Student: The target is a CpXC domain-containing protein from Bacteroidota: MAKDYLCPICRGHLRVKNSILLSAKSKNNEKGLVFLNSEVGDYAVTTHSDFNIHEGEEYTFYCPICHAILNREENPHLVKIHLIEGNDKFDIYFSSLAGEKCTYKISDKSIEQIGPNANHYKQYFDVPEEYKKYL

The starting antibody Fv, numbered sequentially along each chain, is: VH: EVQLVESGGGLVQPGGSLRLSCAASEINFSNYNLRWVRQAPGKGLEWVSDILTSGKIHYADSVKGRFSISRDNSKNTMYLQMSDLRAEDTAVYYCARQRINSPSAFQVWGQGTTVTVSS VL: DIQMTQSPASLSASVGDRVTISCQASQDIHYELNWYQHKPGRAPKLLIFDADDLRTGVPSRFSGSGSGTHFTLTISSLQPEDIATYYCLQTLKPPYTFGGGTKVEIK

Computed backbone of the complex, before any changes:
Amino acid sequence: MAKDYLCPICRGHLRVKNSILLSAKSKNNEKGLVFLNSEVGDYAVTTHSDFNIHEGEEYTFYCPICHAILNREENPHLVKIHLIEGNDKFDIYFSSLAGEKCTYKISDKSIEQIGPNANHYKQYFDVPEEYKKYL
Amino acid sequence: EVQLVESGGGLVQPGGSLRLSCAASEINFSNYNLRWVRQAPGKGLEWVSDILTSGKIHYADSVKGRFSISRDNSKNTMYLQMSDLRAEDTAVYYCARQRINSPSAFQVWGQGTTVTVSS
Amino acid sequence: DIQMTQSPASLSASVGDRVTISCQASQDIHYELNWYQHKPGRAPKLLIFDADDLRTGVPSRFSGSGSGTHFTLTISSLQPEDIATYYCLQTLKPPYTFGGGTKVEIK
């Protein structure tokens, strides 16, 4: 099963083996690469030993290719990437708050809310069926 | 079908004030980024301002300090308070919306309301 | 600020002709480019988003292409109802900026 993760801005490939590669910055300007698990709902994170992700802290995420901020301007707690799975395209949103385990997988056909903290942002993803035809 | 309806346009003297409204009855504005775009006679489209669901606001340089955008989600209404109006503010003013989890595009527009600034 | 330069400013073509409209950004906007159709007295209509994605309900004769700083809107076979002014819009960052528009007429 082939999954490909793309930057929503430049369409650069973000997946390396079983990881999604992003750049991250703490509010204290500490910077590093983060390797997120490519399986939706697996919240394992790998970083350099000197770049520690601290639970409860907010991070700014960037595309490592085009340097665009991937946090949503309308809600900076949500980070957006694209997922291509076969012929299907999805928007993937996840939390920029370390330790918050929620993922939203959105297509023109479905809305899937994943993780024990999915109730935190679900109001942003309750899209009525008729919305799809006005997009 | 979801429709946006602008109102509040009219004739105003230079230096005057006018408040535009944009309303819809069939959607929940709290899930939409909202925007104002204008078109002066014989000119192209010009983005004016927006207000995101977070409350974040942006303005075009041409209107900063004179225009104030706001929203009242309980009334499904967005407003543009225009002050110190000038002849170059004469235009048709459109409101537009973007669903918060959709592409960054101005997806649905209203029909516009006309503002004329003239002595 | 990102400047958008659109060309030509106007064009005339026959029904059935292929029409191409260009839009140039002053800096790299990747794929954050949208195309709108605007007829006098009507609301502008979104045709293309993310440079090359056709909005549902828009005729397939419309297509978009390009990335970075140069983008095109193509009408593969011009129809009478396509008489309008077409605008590109960059949405990478505020201030959001439109091209100057291309007026399309039937000769």
């Amino acid at each position: 099963m082939a999954k490909d993760y793309l930057c929503p801005i430049c369409r650069g490939h973000l997946r390396v083996k079983n990881s999604i590669l992003l750049s991250a910055k703490s509010k204290n300007n500490e910077k590093g690469l983060v390797f997120l698990n490519s399986e939706v709902g697996d919240y394992a994170v790998t970083t350099h030993s000197d770049f520690n992700i601290h639970e409860g802290e907010e991070y700014t995420f960037y595309c490592p290719i085009c340097h665009a901020i991937l946090n949503r301007e309308e809600n900076p707690h949500l980070v957006k990437i694209h997922l291509i799975e076969g012929n299907d395209k999805f928007d993937i949103y996840f939390s920029s708050l370390a330790g918050e385990k929620c993922t939203y997988k959105i297509s023109d056909k479905s809305i899937e809310q994943i993780g024990p903290n999915a109730n935190h942002y679900k109001q942003y993803f309750d899209v009525p069926e008729e919305y799809k035809k006005y997009l | 079908e979801v429709q946006l309806v602008e109102s509040g346009g009219g004739l105003v003297q230079p230096g005057g004030s006018l408040r535009l409204s944009c309303a819809a009855s069939e959607i929940n504005f709290s899930n939409y980024n909202l925007r104002w775009v204008r078109q002066a006679p014989g000119k192209g489209l010009e983005w004016v301002s927006d207000i995101l669901t977070s409350g974040k606001i942006h303005y075009a340089d041409s209107v900063k300090g004179r225009f104030s955008i706001s929203r009242d989600n309980s009334k499904n209404t967005m407003y543009l308070q225009m002050s110190d109006l000038r002849a170059e503010d004469t235009a048709v003013y459109y409101c537009a919306r973007q669903r918060i989890n959709s592409p960054s595009a101005f997806q649905v527009w209203g029909q516009g309301t006309t503002v004329t600034v003239s002595s | 600020d990102i400047q958008m330069t659109q060309s030509p400013a106007s064009l005339s073509a026959s029904v059935g002709d292929r029409v191409t409209i260009s839009c140039q950004a002053s800096q790299d906007i990747h794929y954050e480019l949208n195309w709108y159709q605007h007829k006098p007295g009507r609301a502008p209509k979104l045709l293309i988003f993310d440079a090359d994605d056709l909005r549902t309900g828009v005729p397939s004769r419309f297509s978009g292409s390009g990335s970075g700083t140069h983008f095109t809107l193509t009408i593969s076979s011009l129809q009478p109802e396509d008489i309008a002014t077409y605008y590109c819009l960059q949405t990478l960052k505020p201030p959001y900026t439109f091209g100057g528009g291309t007026k399309v007429e039937i000769k």

Tutor: The structures and effects described here come from a predictive model, not from measurement, and real binding may differ.

Student: What happens with L:p.Tyr31Ile, in the light chain's CDR-L1?

Tutor: L:Tyr31 rests against Cys10 and Arg11 in a loop of the target. The mutant is predicted to bind far more weakly, and the model cannot place it reliably. Isoleucine is hydrophobic, but it probably cannot replace the broad, flat ring, which suits both a cysteine sulfur and an arginine side chain.

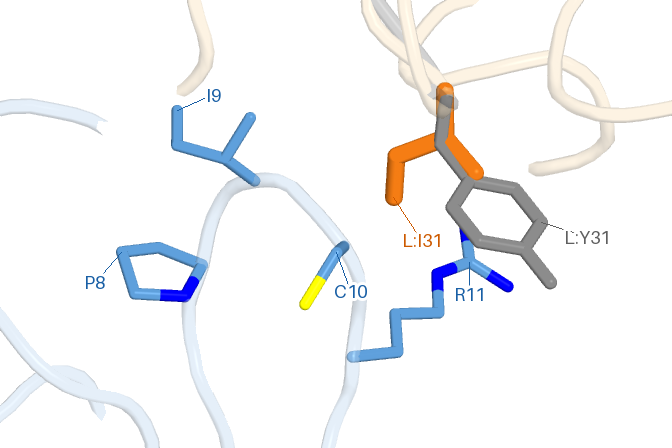
L:p.Tyr31Ile is laid onto the earlier pose near target Pro8, Ile9, Cys10 and Arg11, with the old side chain gray, the new one orange and the target's residues blue. Here and below, any dashes link polar atoms that lie close in one sampled model; the discussion ignores those that don't recur across predictions.

Student: How about H:p.Thr53Lys, in the heavy chain's CDR-H2?

Tutor: H:Thr53 only grazes target Glu74. This replacement is predicted to diminish binding greatly, leaving no dependable binding arrangement. A positive charge beside a glutamate looks attractive on paper, and the slim original contact does not explain the loss.

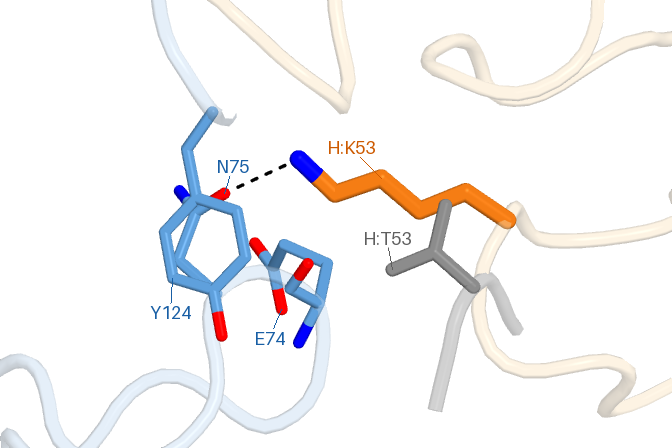
H:p.Thr53Lys is shown with target Glu74, Asn75 and Tyr124.

Student: What does H:p.Pro103Phe do in CDR-H3?

Tutor: H:Pro103 has no lasting contact with the target. The mutant is a much poorer predicted binder, and its position on the target is uncertain. Proline restricts the backbone, so it may hold the loop in a useful shape, or the phenylalanine ring may be too bulky here.

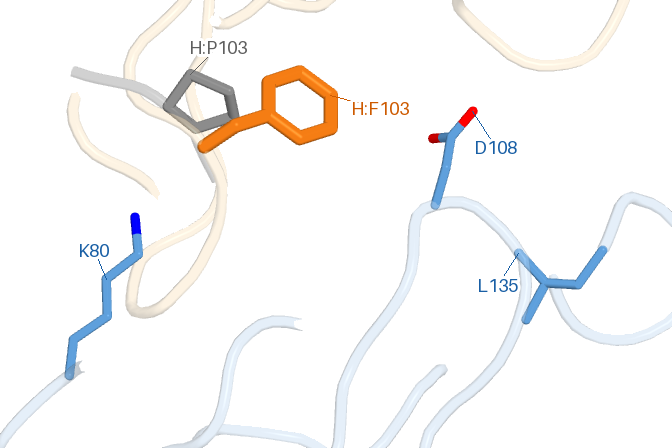
H:p.Pro103Phe appears with target Lys80, Asp108 and Leu135.

Student: And H:p.Thr53Asp?

Tutor: The incumbent, meaning the best design so far, is still the starting one, with H:Thr53 brushing target Glu74. Aspartate is predicted to bind far worse, with no trustworthy placement. Repulsion from Glu74 could contribute, but lysine fares badly too, so charge alone cannot account for both.

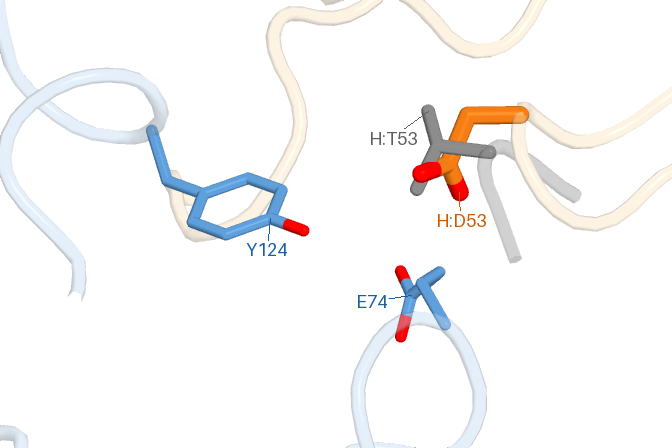
H:p.Thr53Asp is drawn alongside target Glu74 and Tyr124.

Student: What about L:p.Asp52Tyr, in CDR-L2?

Tutor: L:Asp52 forms a salt bridge with target Arg11. Tyrosine is predicted to diminish binding sharply, and the complex is no longer well defined. A neutral ring cannot pair with the arginine's charge as a carboxylate does, which is the likely cost.

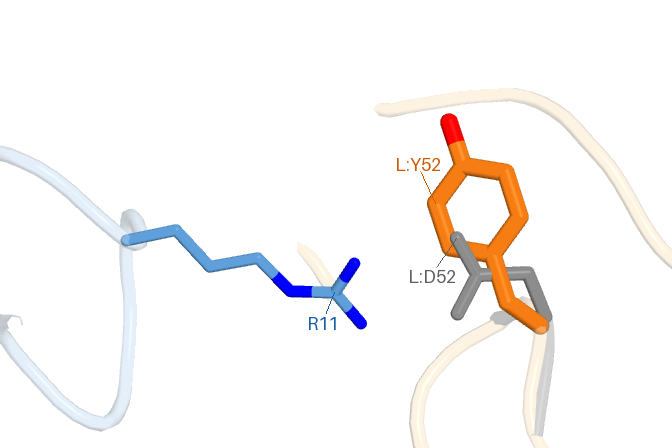
L:p.Asp52Tyr is overlaid on the earlier pose beside target Arg11.

Student: How does H:p.Ser54Asp fare?

Tutor: H:Ser54, in CDR-H2, sits against target Glu74. The mutant is predicted to bind much more weakly and settles into no convincing orientation. It probably suffers from bringing a negative charge to a target loop that already carries Glu73 and Glu74, where a small neutral serine fits comfortably.

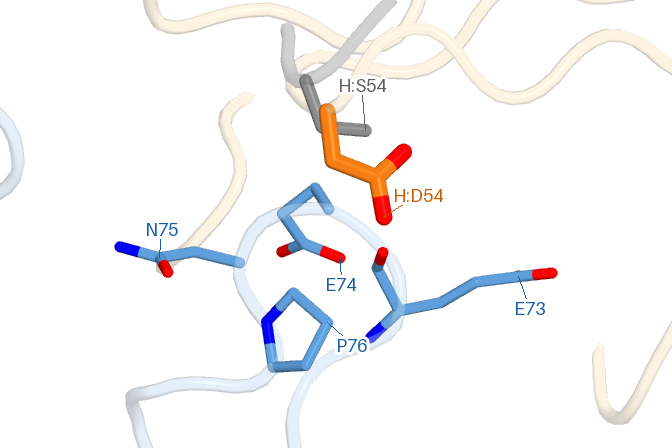
H:p.Ser54Asp is superimposed on the earlier pose near target Glu73, Glu74, Asn75 and Pro76.

Student: What is the prediction for L:p.Tyr31Pro?

Tutor: This again replaces the ring lying on target Cys10 and Arg11. The result is a far poorer predicted binder, with no reliable new contacts to inspect. Losing the aromatic surface is the likely cause, as with isoleucine, and proline may also distort CDR-L1.

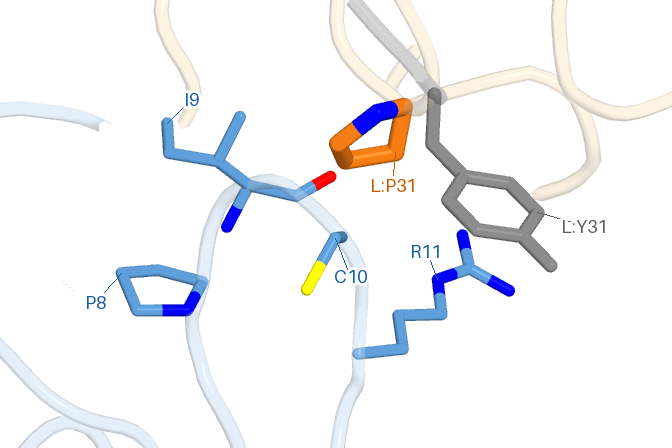
L:p.Tyr31Pro is set onto the earlier pose with target Pro8, Ile9, Cys10 and Arg11.

Student: And H:p.Ile100Asp, in CDR-H3?

Tutor: H:Ile100 leans on Tyr124, in a helix of the target. The mutant is predicted to bind worse, though the drop is smaller than the earlier ones, and its placement is doubtful. A short, charged side chain is presumably a poor substitute for a hydrophobic one against a tyrosine ring.

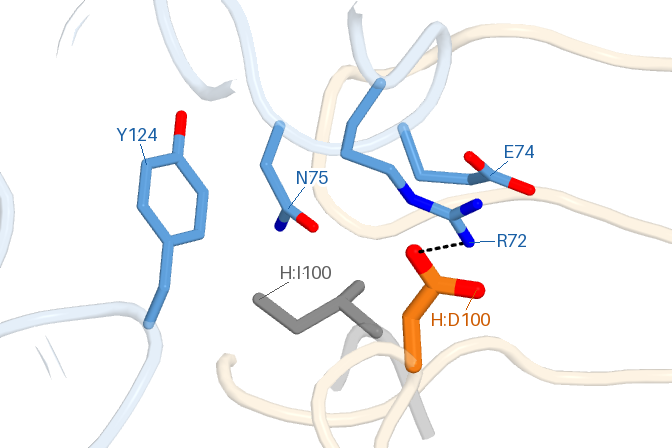
H:p.Ile100Asp is shown among target Arg72, Glu74, Asn75 and Tyr124.

Student: What follows from H:p.Val108Phe?

Tutor: H:Val108, at the end of CDR-H3, makes only glancing contact with target Tyr134. Phenylalanine is predicted to diminish binding severely, and no clear binding mode emerges. The larger ring might crowd the target or the base of its own loop, but the contacts do not settle this.

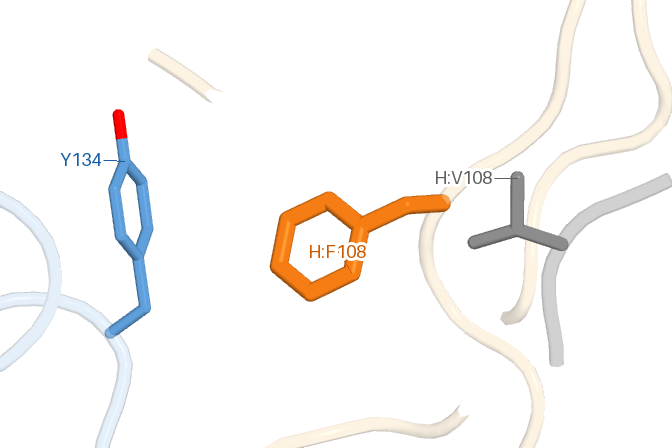
H:p.Val108Phe appears next to target Tyr134.

Student: How about L:p.Glu32Gln, in CDR-L1?

Tutor: L:Glu32 lies against target Ile9. This replacement is predicted to boost binding greatly, and the mutant becomes the incumbent. L:Gln32 keeps the Ile9 contact and adds a hydrogen bond to the backbone of target Pro8. Glutamine is nearly the same size, but its amide can donate a hydrogen bond to a backbone carbonyl, which a charged glutamate cannot. Removing a charge beside hydrophobic Ile9 probably helps too.

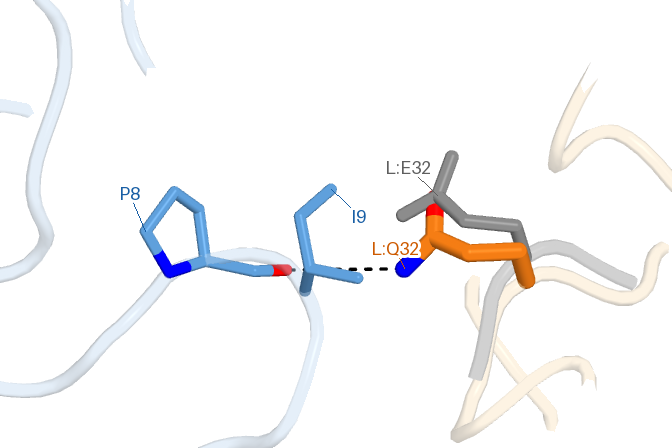
L:p.Glu32Gln is drawn with target Pro8 and Ile9.

Student: With L:Gln32 carried forward, what does L:p.Tyr31Thr do?

Tutor: L:Tyr31 still covers target Cys10 and Arg11. The mutant is predicted to bind far worse than the incumbent, and where it sits is unclear. Threonine offers a hydroxyl but little surface, which again suggests that the ring matters.

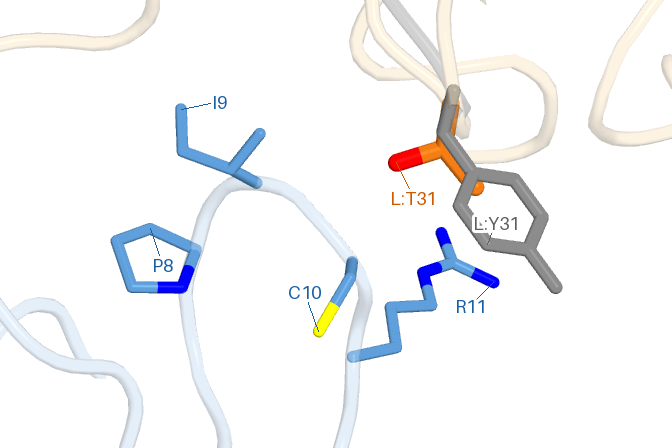
L:p.Tyr31Thr is shown near target Pro8, Ile9, Cys10 and Arg11.

Student: And L:p.Tyr31Lys?

Tutor: The same contacts with target Cys10 and Arg11 are at stake. Lysine gives a much poorer predicted binder. L:Lys31 touches Arg11 and makes a backbone-to-backbone hydrogen bond with target Ile9, while L:Asp53 gains a salt bridge to Arg11. However, the Cys10 contact is gone and two positive charges now sit close together. Repulsion probably adds to the cost that all these replacements at this position share, the loss of the ring.

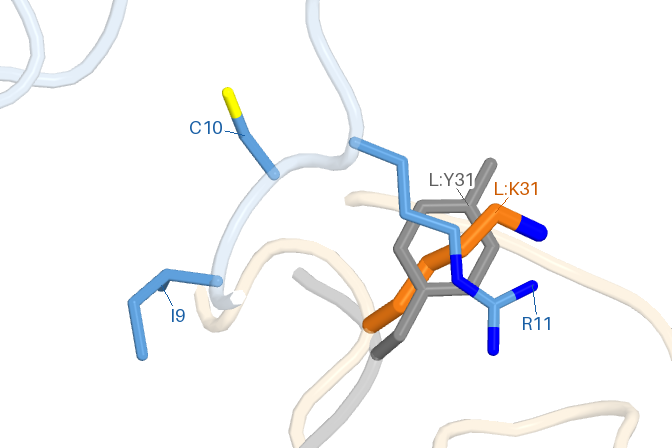
L:p.Tyr31Lys appears with target Ile9, Cys10 and Arg11.

Student: What happens with H:p.Arg99His, in CDR-H3?

Tutor: In the incumbent, H:Arg99 hydrogen-bonds to the backbone of target Asp126 and rests on Pro128. The mutant is predicted to bind about equally well, so the incumbent stays. H:His99 only skims target Tyr124, Asp126 and Val127. Since the hydrogen bond disappears without evident cost, it seems not to be essential.

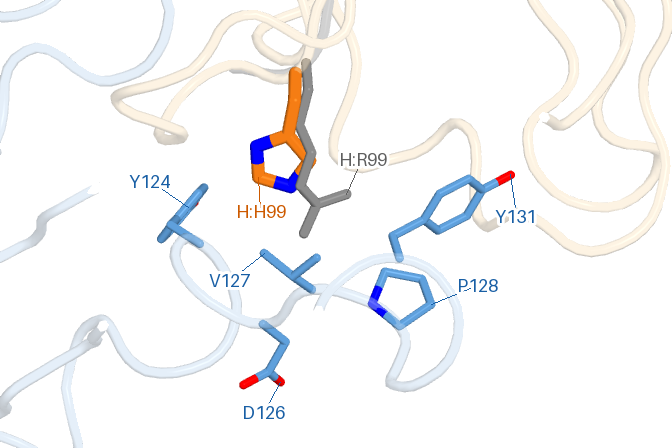
H:p.Arg99His is drawn with target Tyr124, Asp126, Val127, Pro128 and Tyr131.

Student: What about H:p.His58Pro, in CDR-H2?

Tutor: H:His58 forms a hydrogen bond with target Glu73. Proline is predicted to diminish binding greatly. It makes no stable target contact, and the antibody shifts. H:Val2, H:Asn101 and H:Pro103 gain contacts with target Tyr131, Ile106 and Glu74, respectively. Meanwhile H:Arg99 loses its bond to target Asp126, and H:Ile100 leaves target Glu74 and Tyr124. Proline cannot donate a hydrogen bond and may disturb the local backbone, which could explain such widespread changes.

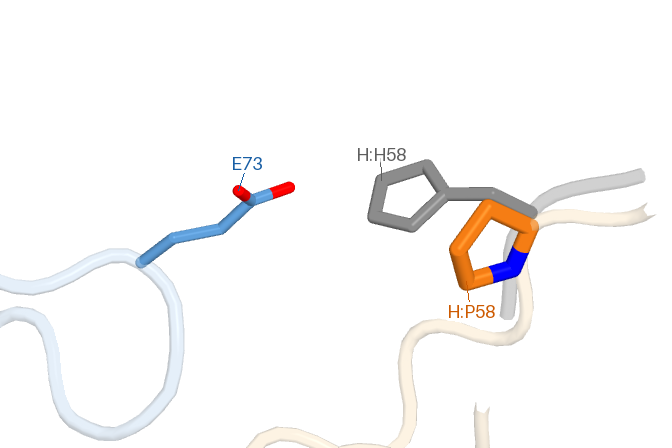
H:p.His58Pro is shown beside target Glu73.

Student: How does H:p.Thr53Arg fare?

Tutor: H:Thr53 still has only its faint contact with target Glu74. Predicted binding is essentially unchanged, and the incumbent keeps its place. H:Arg53 lies against target Glu74 and Tyr124 and hydrogen-bonds to the Tyr124 backbone. The antibody moves, so H:Tyr32 gains a hydrogen bond to target Asp126, while H:Arg97 and H:Arg99 form salt bridges with target Glu129 and Asp108, respectively.

In exchange, H:Arg99 gives up the Asp126 backbone and H:Ile100 loses Glu74 and Tyr124, so gains and losses seem to cancel. Arginine's greater reach and hydrogen-bonding capacity may distinguish it from lysine, although that mutant also lacks L:Gln32, which clouds the comparison.

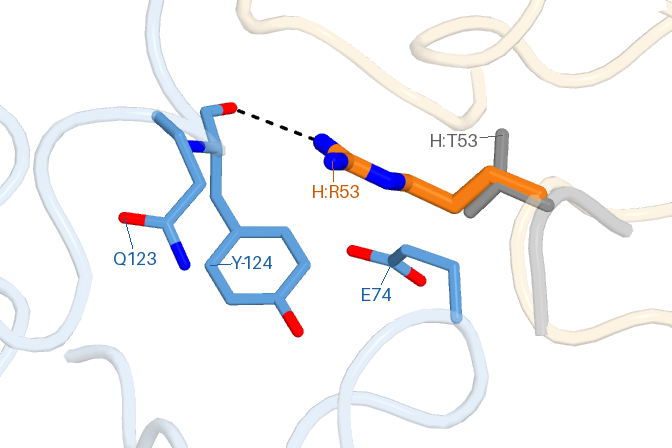
H:p.Thr53Arg appears with target Glu74, Gln123 and Tyr124.

Student: And H:p.Ala105Gly, in CDR-H3?

Tutor: H:Ala105 has no consistent contact with the target. The mutant is predicted to bind more tightly and becomes the incumbent. H:Gly105 makes no steady contact either, but H:Pro103 now meets target Ser107 and H:Phe106 meets target Pro128. The effect is probably indirect: glycine removes a methyl group and permits more backbone angles, which may let its neighbours settle onto the target.

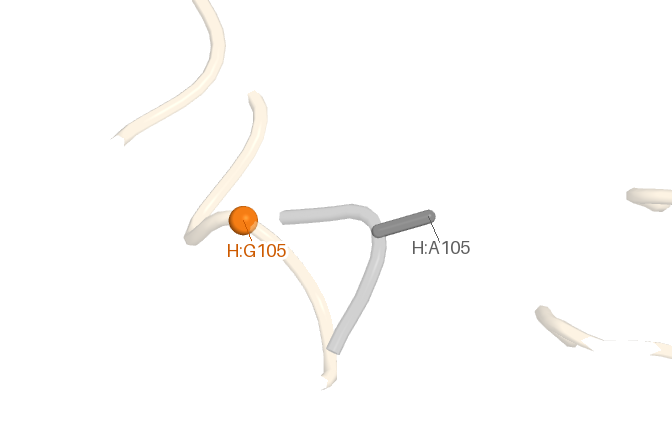
H:p.Ala105Gly is shown with the old binder laid onto the new pose, and no target residue is close enough to be drawn.

Student: Which design comes out best overall?

Tutor: The one carrying both L:p.Glu32Gln and H:p.Ala105Gly. It is predicted to bind far more tightly than the starting design, and its interface is modelled with confidence. Its sequence is: VH: EVQLVESGGGLVQPGGSLRLSCAASEINFSNYNLRWVRQAPGKGLEWVSDILTSGKIHYADSVKGRFSISRDNSKNTMYLQMSDLRAEDTAVYYCARQRINSPSGFQVWGQGTTVTVSS VL: DIQMTQSPASLSASVGDRVTISCQASQDIHYQLNWYQHKPGRAPKLLIFDADDLRTGVPSRFSGSGSGTHFTLTISSLQPEDIATYYCLQTLKPPYTFGGGTKVEIK

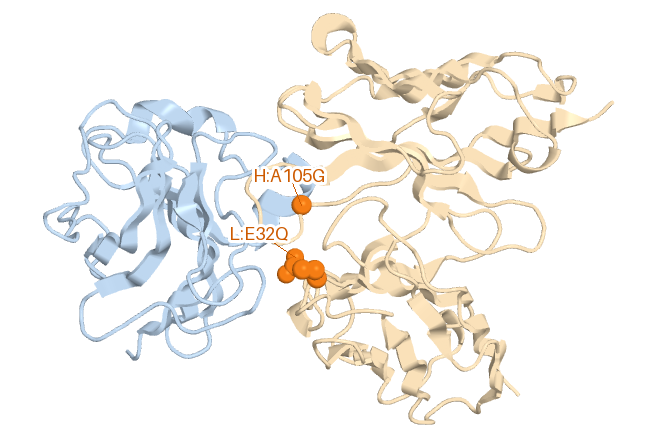
The whole final complex is shown with the target pale blue, the binder pale orange and the side chains that differ from the start as orange spheres.

Student: So what does this target want from a binder?

Tutor: At the target loop from Pro8 to Arg11, the predictions favor an aromatic ring, L:Tyr31, over Cys10 and Arg11, and a carboxylate, L:Asp52, paired with Arg11. They also favor a neutral amide, L:Gln32, which in the final model hydrogen-bonds to the backbones of Pro8 and Ile9.

At target Glu73 and Glu74, they favor small neutral hydroxyl side chains at H:Thr53 and H:Ser54, with H:His58 as a hydrogen-bond partner. H:Lys56 supplies a salt bridge to Glu73, though no mutant tests it.

In CDR-H3, they favor hydrophobic H:Ile100 against target Tyr124, and H:Pro103 kept together with flexible H:Gly105. In the final model, H:Pro103, H:Ser104 and H:Phe106 all reach target Asp108, and H:Phe106 also rests on target Pro128 and Tyr131. Histidine in place of H:Arg99 and arginine in place of H:Thr53 are tolerated without predicted gain.

The predictions disfavor losing the L:Tyr31 ring or the L:Asp52 charge, and putting aspartate near the target's glutamate pair or Tyr124. They also weigh against lysine in place of H:Thr53, proline in place of H:His58, and bulky phenylalanine in place of H:Pro103 or H:Val108.